Side-chain replacements in a nanobody modelled against a Mycobacterium marinum AbiEi family protein

A helix-borne tryptophan stood at one edge of the site on this target, the type IV toxin-antitoxin system AbiEi family antitoxin domain-containing protein of Mycobacterium marinum. Beyond it lay a short strand and a leucine-rich helix. All structures and effects described here were computed, and none was measured.

Target sequence: MNANSRPPCPHCGGWMDTQIADALRFVRQHGGAVRPAEVQEHLGASARKANEVLWTLAQRGLLARIGHGVYTADLALGRRFLLEQLERLTPA

Starting nanobody: QVQLVESGGGLVQAGGSLRLSCAASGFIFLLHLRAWYRQAPGKEREWVAAIISDEEYIKYADSVKGRFTISRDNAKNTVYLQMNSLKPEDTAVYYCYVFLFGEYWGQGTQVTVSA

Folding the sequences together gives this model.
Amino acid sequence: MNANSRPPCPHCGGWMDTQIADALRFVRQHGGAVRPAEVQEHLGASARKANEVLWTLAQRGLLARIGHGVYTADLALGRRFLLEQLERLTPA
Amino acid sequence: QVQLVESGGGLVQAGGSLRLSCAASGFIFLLHLRAWYRQAPGKEREWVAAIISDEEYIKYADSVKGRFTISRDNAKNTVYLQMNSLKPEDTAVYYCYVFLFGEYWGQGTQVTVSA
Repeated sequence: MNANSRPPCPHCGGWMDTQIADALRFVRQHGGAVRPAEVQEHLGASARKANEVLWTLAQRGLLARIGHGVYTADLALGRRFLLEQLERLTPA
Repeated sequence: QVQLVESGGGLVQAGGSLRLSCAASGFIFLLHLRAWYRQAPGKEREWVAAIISDEEYIKYADSVKGRFTISRDNAKNTVYLQMNSLKPEDTAVYYCYVFLFGEYWGQGTQVTVSA
């Protein structure tokens, strides 16, 4: 078990624990949209932990949220989601 | 834990300039939407300008195009609104807005433009 290793976060300047780093690798390799249940299954963790991990990764700018409980490592898709939000808030 | 602090409002003569700042905390280098809104007394809150945090998209309301510039400073996690050629019609409380897994609003900063 490689429990004592924490890679640095390339975007936030902090440290990632091994479980968070593993989840990020999983989502990046998934290639599409990911929900907490898929991360829960991959990590063998609780639903609460999976949600906390996804929230942490998104807060650090490593994932984008593109829907209710839906995350992606594809930041171009995340940008498109943000533009759709802006259009809802800026009537013509 | 997202927190927004607006500053830079005040009283200015028509034709003058102000720069508003919105410092955000709780994230750094995040892909998120930043925007400015304003609300004059008795009127609906209206959108003014927006930027996606990596500067891939910037948009302005027609009423401020050519006069206002939105920009960012990633090192300070701060978004600015440079307001030039101010008019009395620009008098309002200006709110910063962040969309990051939800909507976050600042407390607002008063801008008053006197004739």

Numbering is sequential along each chain rather than by an antibody scheme. Replacements were all in the nanobody, and each mutant was compared with the parent sequence, meaning the best design up to that point.

With L31G, the modelled complex seemed just as tightly bound. In CDR1, the leucine had lain against target L75, G78, R79 and L82, whereas glycine only grazed L82. New hydrogen bonds from binder Y37 and K59 to the target backbone may have compensated. The parent was kept.

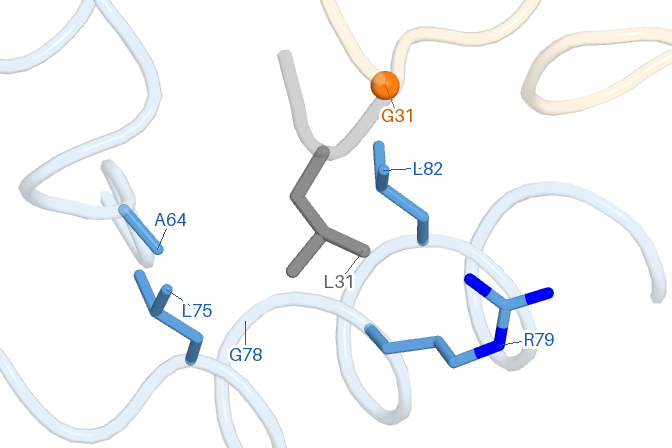
L31G near target L75, G78, R79 and L82, with the old side chain gray, the new one orange and target residues blue. Here and below, any dashes link polar atoms that lie close in one sampled model; some don't hold up in repeat predictions, and the text doesn't count them.

In silico, Y57F did not alter predicted affinity for the target and was not adopted. Without its hydroxyl, this CDR2 ring kept target L83 and exchanged L86 for R79, suggesting that the hydroxyl mattered little.

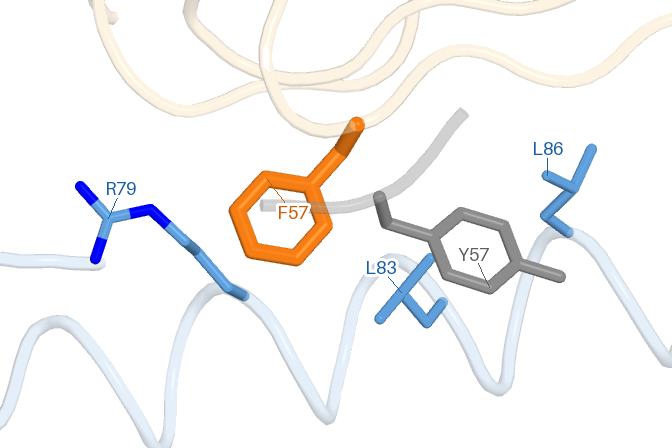
Y57F with target R79, L83 and L86.

The Y97K mutant was predicted to bind about equally well. The CDR3 tyrosine had rested on target L89, which lysine scarcely reached, so that contact appeared dispensable. Tyrosine stayed.

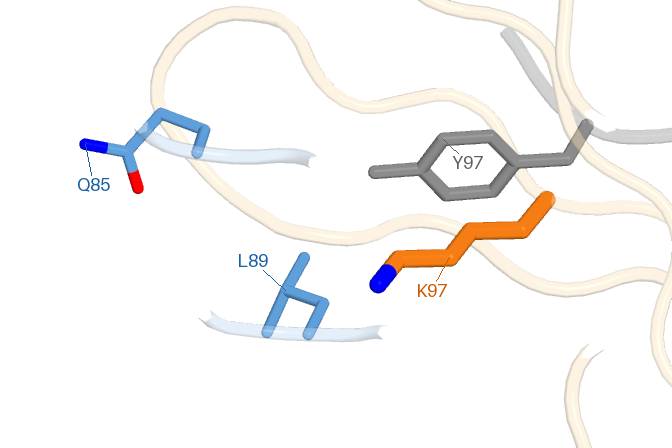
Y97K with target Q85 and L89.

F99M looked like an even trade in silico and was set aside. The CDR3 phenylalanine had covered target F81, L82 and Q85. Methionine retained only Q85, while the backbone of binder L100 gained a hydrogen bond to target R65, perhaps offsetting the loss.

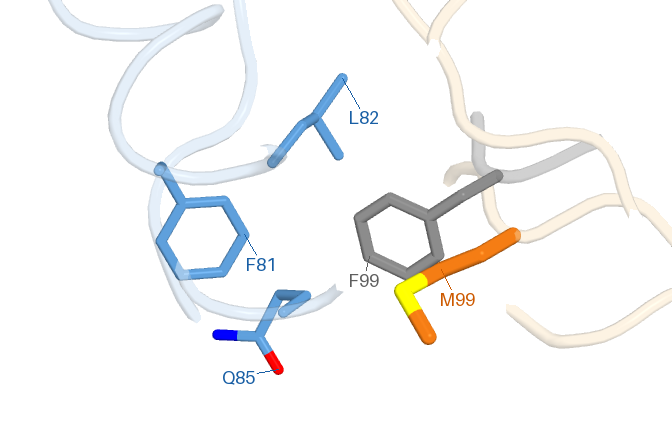
F99M with target F81, L82 and Q85.

The I52R+F99M+E103V mutant was expected to bind less avidly than the parent sequence and was dropped. It could not be placed reliably on the target. Binder I52 had met target L82 and L83, an unpromising setting for a charge, while E103 had only brushed Q85 and L89. F99M alone had been tolerated, but blame could not be assigned within the combination.

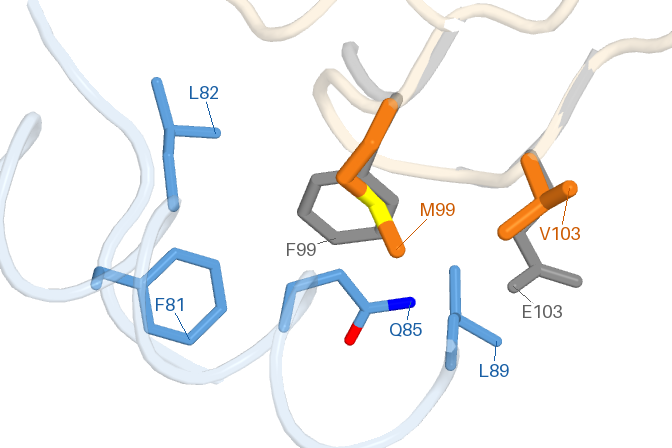
F99M and E103V, overlaid on the parent's pose, with target F81, L82, Q85 and L89.

With L30I+L33G+Y97P, the modelled complex seemed more loosely bound, and the mutant was discarded. Its position on the target was uncertain. The original residues had contacted target G61, L86 and L89, respectively. Glycine removes a side chain and proline can disrupt a strand, but neither effect was isolated.

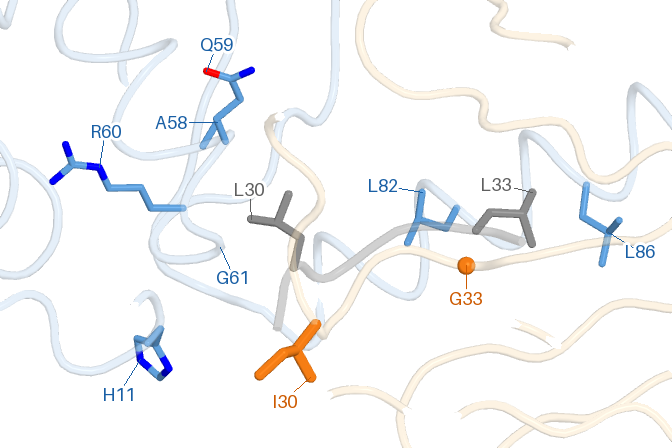
L30I and L33G, overlaid on the parent's pose, near target A58, G61, L82 and L86.

In silico, L30R raised predicted affinity for the target and was adopted. The CDR1 leucine had touched only target G61. Arginine added contact with R60 and a backbone-to-backbone hydrogen bond with A58. Since that bond did not involve the charged group, the benefit may have come from better seating of the loop at the helix end.

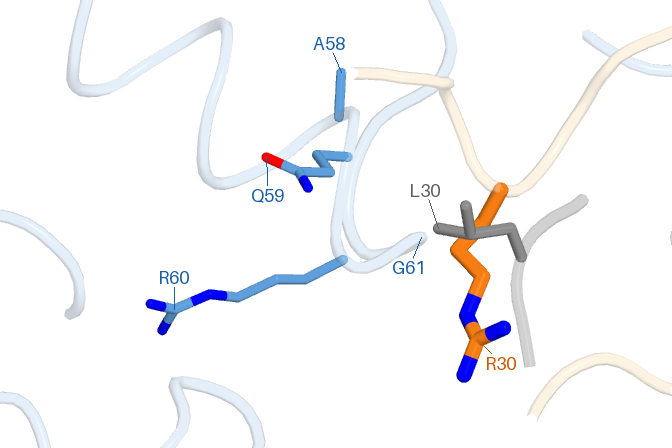
L30R with target A58, Q59, R60 and G61.

The L31I+H32F+F99L mutant was predicted to bind worse and was rejected. In the parent, binder L31 had met target G78 and L82, H32 had grazed L82, and F99 had covered L82 and Q85. No dependable binding geometry emerged for the mutant, leaving the cause unresolved.

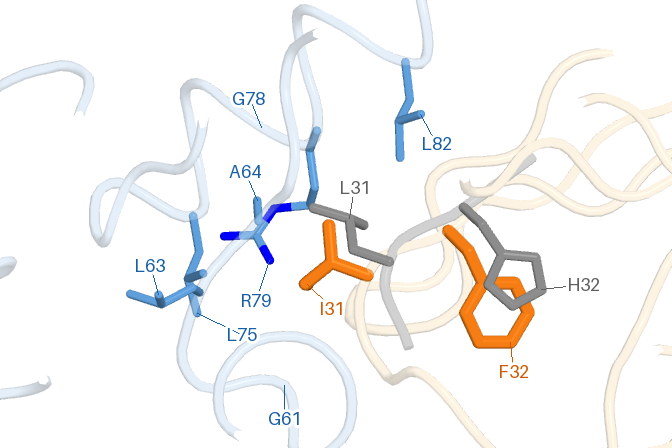
L31I and H32F near target G78, R79 and L82.

Checked in silico, F99S made no real difference and was not retained. Serine traded the ring's packing on target L82 and Q85 for a hydrogen bond to Q85, whose amide can accommodate a polar partner. Several CDR2 contacts also lapsed without evident cost.

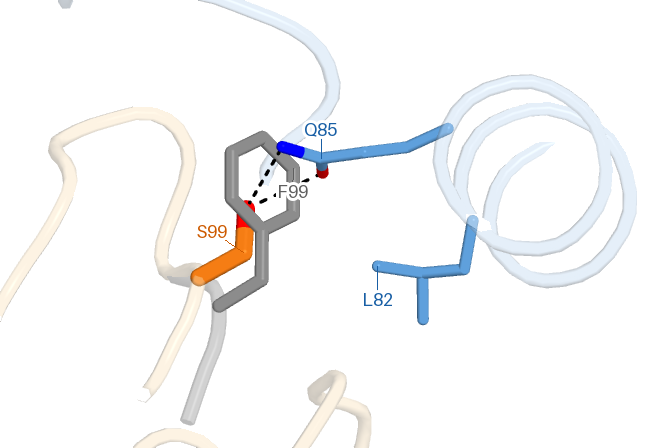
F99S with target L82 and Q85.

The L33I mutant was expected to bind more avidly than the parent sequence, which it replaced. This CDR1 residue kept target Q85 and L86 and now reached L82, suggesting that the β-branched shape fitted the helix face better. Binder W47 and K59 also gained hydrogen bonds to the backbone of target P91 and T90, respectively, although binder Y97 lost one to Q85.

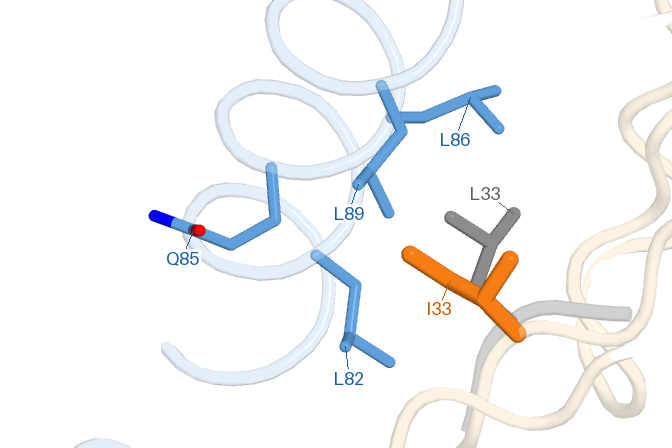
L33I with target L82, Q85, L86 and L89.

With F99Y, the modelled complex seemed as tightly bound as before. Phenylalanine in this parent lay on target Q85 and L89. Tyrosine added L82 without apparent benefit, and the parent stood.

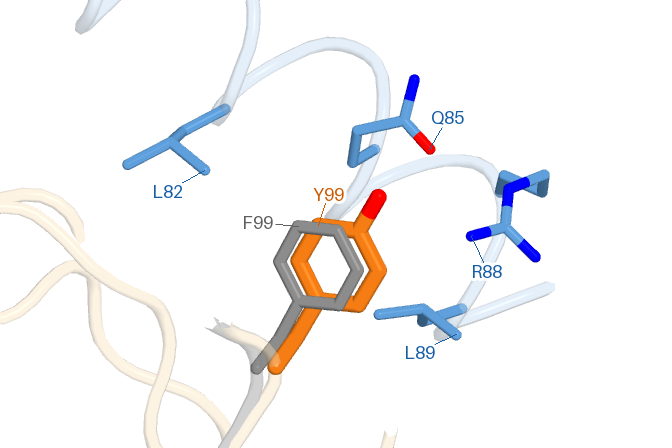
F99Y with target L82, Q85, R88 and L89.

In silico, F29M+R30D+I52T lowered predicted affinity for the target and was abandoned. Binder F29 had contacted target W55, A58, R65 and Y71, whereas methionine found no lasting partner. Aspartate at position 30 met A58 instead of G61, and threonine at 52 lost most of isoleucine's hold on L82, L83 and L86. Thinner hydrophobic packing was a plausible cause, though no single replacement could be blamed.

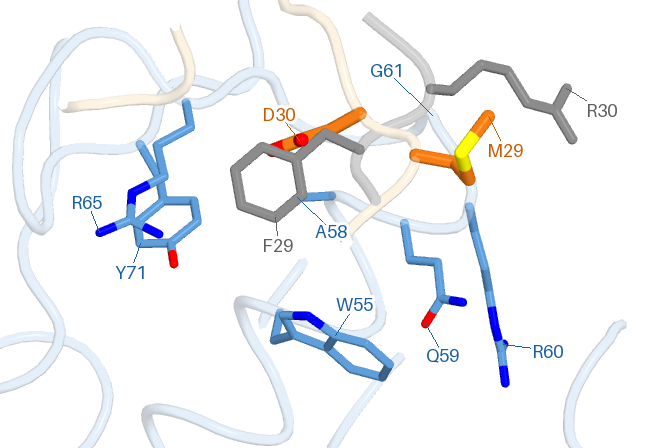
F29M and R30D near target W55, A58, G61, R65 and Y71.

The F101Q mutant was predicted to bind about as well as the parent, which was retained. The CDR3 ring had spanned target R65, I66, G67 and F81, while glutamine met W55 and R65. An aromatic group thus seemed unnecessary here.

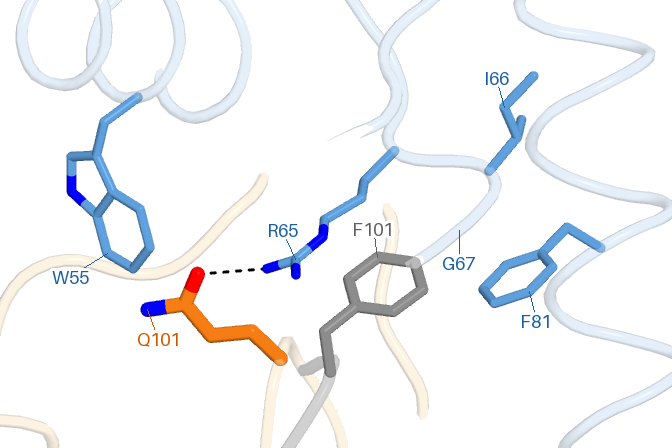
F101Q with target W55, R65, I66, G67 and F81.

F29S looked like an improvement in silico and was carried forward. Serine in CDR1 kept only target A58, giving up W55, R65 and Y71. The contacts did not explain the gain, although a small polar residue might have let the loop settle more easily.

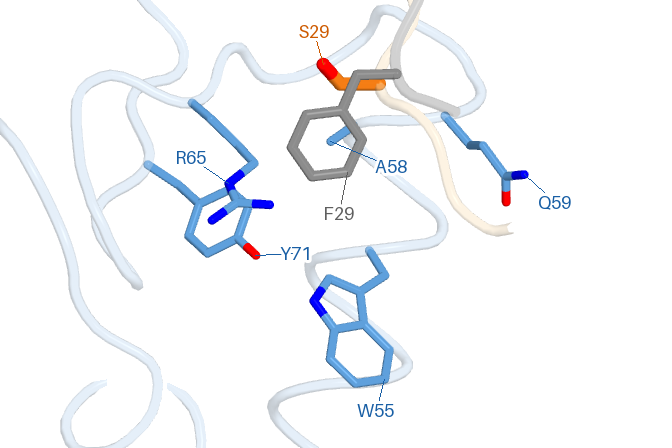
F29S with target W55, A58, Q59, R65 and Y71.

The K59D mutant was expected to bind far less avidly than the parent sequence and was rejected. The CDR2 lysine had formed a salt bridge with target E87, hydrogen-bonded to the side chain and backbone of T90, and packed against L86 and T90. Aspartate sustained none of this, presumably being too short and repelled by E87. The hydrogen bond from binder W47 to target P91 also disappeared.

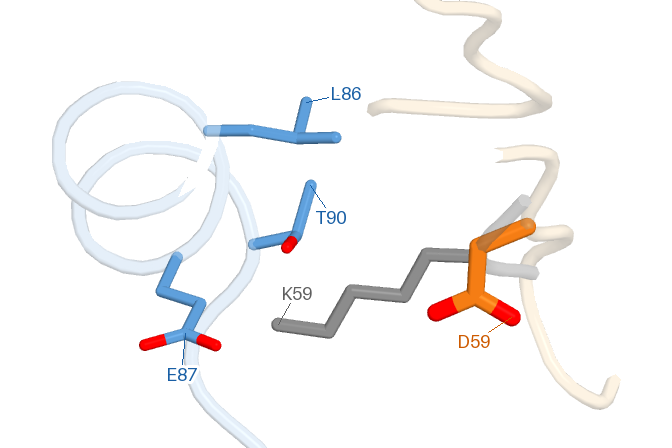
K59D with target L86, E87 and T90.

With F99L, the modelled complex seemed much more loosely bound, so phenylalanine stayed. Leucine kept target Q85 but lost L82 and L89, and binder F101 came away from target I66 and G67. Since methionine and serine had been tolerated in earlier parents, loss of the ring alone was an insufficient explanation. Leucine's shape or the changed background may have mattered.

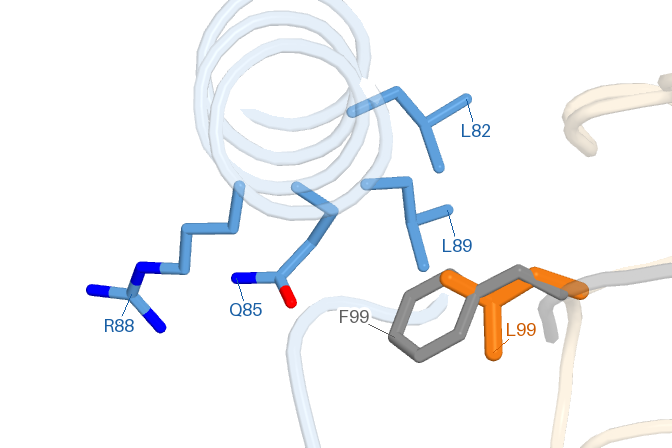
F99L with target L82, Q85, R88 and L89.

In silico, L100E left predicted affinity for the target unchanged and was not kept. The CDR3 leucine had hardly reached target R65. Glutamate lay against it and formed a salt bridge, which evidently was not enough.

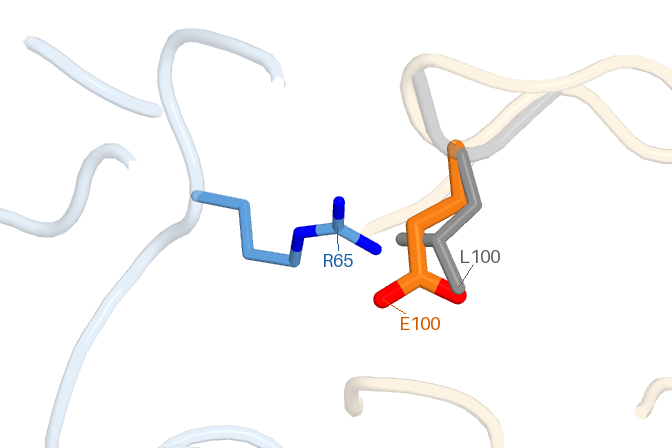
L100E with target R65.

The L100D mutant was predicted to bind better and became the parent sequence. Aspartate likewise replaced leucine's glancing contact with a salt bridge to target R65, and binder R30 gained a hydrogen bond to the backbone of target Q59. The shorter acid may have paired with the arginine at less cost in flexibility than glutamate.

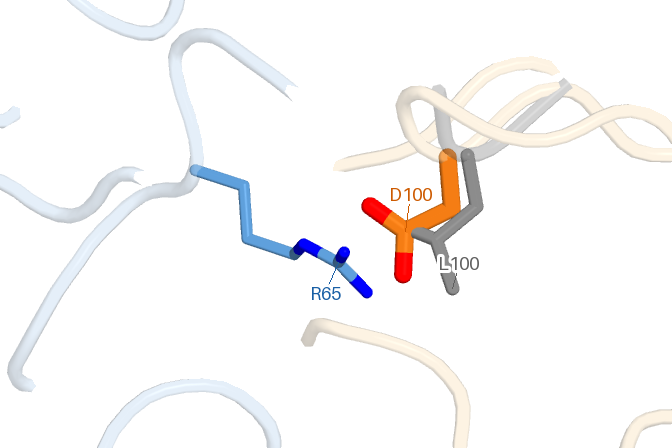
L100D with target R65.

Checked in silico, S53P+E55L+F101G looked like a gain and was adopted. In CDR2, position 53 had no persistent target contact before or after, while leucine at 55, unlike glutamate, packed against target R79 and L83. Glycine at 101 surrendered the ring's contacts with target R65, I66, G67, F81 and L82 but made a backbone-to-backbone hydrogen bond with H68, and binder F99 reached F81. The salt bridge from binder D54 to target R79 and the bond from binder R30 to target Q59 were lost. Added hydrophobic cover and a closer backbone approach may have outweighed these losses, but the contributions were not separated.

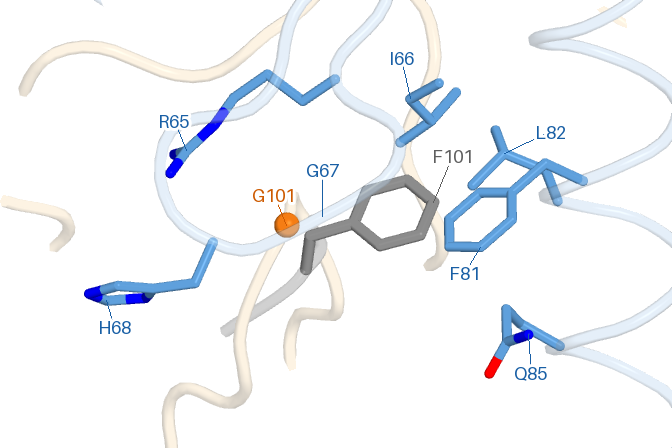
F101G near target R65, I66, G67, H68 and F81.

The best design overall thus carried F29S+L30R+L33I+S53P+E55L+L100D+F101G. It was predicted to bind far better than the starting nanobody, and its interface was modelled with confidence.

Final nanobody: QVQLVESGGGLVQAGGSLRLSCAASGFISRLHIRAWYRQAPGKEREWVAAIIPDLEYIKYADSVKGRFTISRDNAKNTVYLQMNSLKPEDTAVYYCYVFDGGEYWGQGTQVTVSA

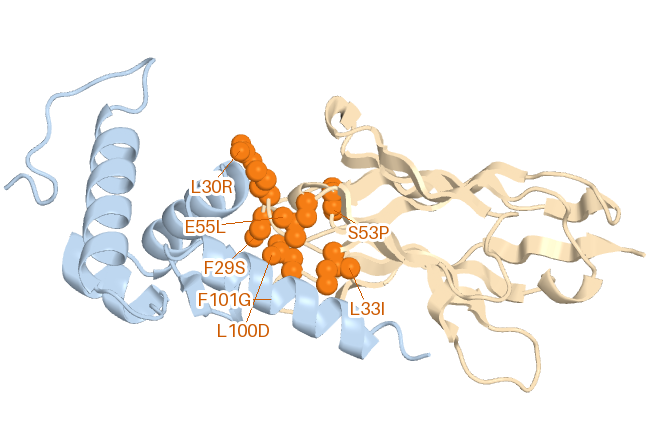
The whole final complex, with the target pale blue, the binder pale orange and side chains differing from the start as orange spheres.

Taken together, the predictions favored hydrophobic cover of the target helix bearing L82, L83 and L86, supplied by binder L31, I33, I52, L55 and Y57, with F99 extending over target F81, Q85 and L89. At the end of that helix they favored lysine at binder position 59, pairing with target E87 and T90, while framework Y37 and W47 bonded to the nearby target backbone.

Around target A58 to H68, the predictions favored serine at binder position 29, arginine at 30, aspartate at 100 and, within the combination tested, glycine at 101. Hydrogen bonds there involved backbone atoms, and even D100 held target R65 through its backbone in the final model. Bulky rings at 29 and 101 appeared unnecessary. The clearest things to avoid were aspartate at binder position 59 and leucine at 99, and combinations that placed a charged or polar residue at 52 or removed the side chain at 33 were also disfavored.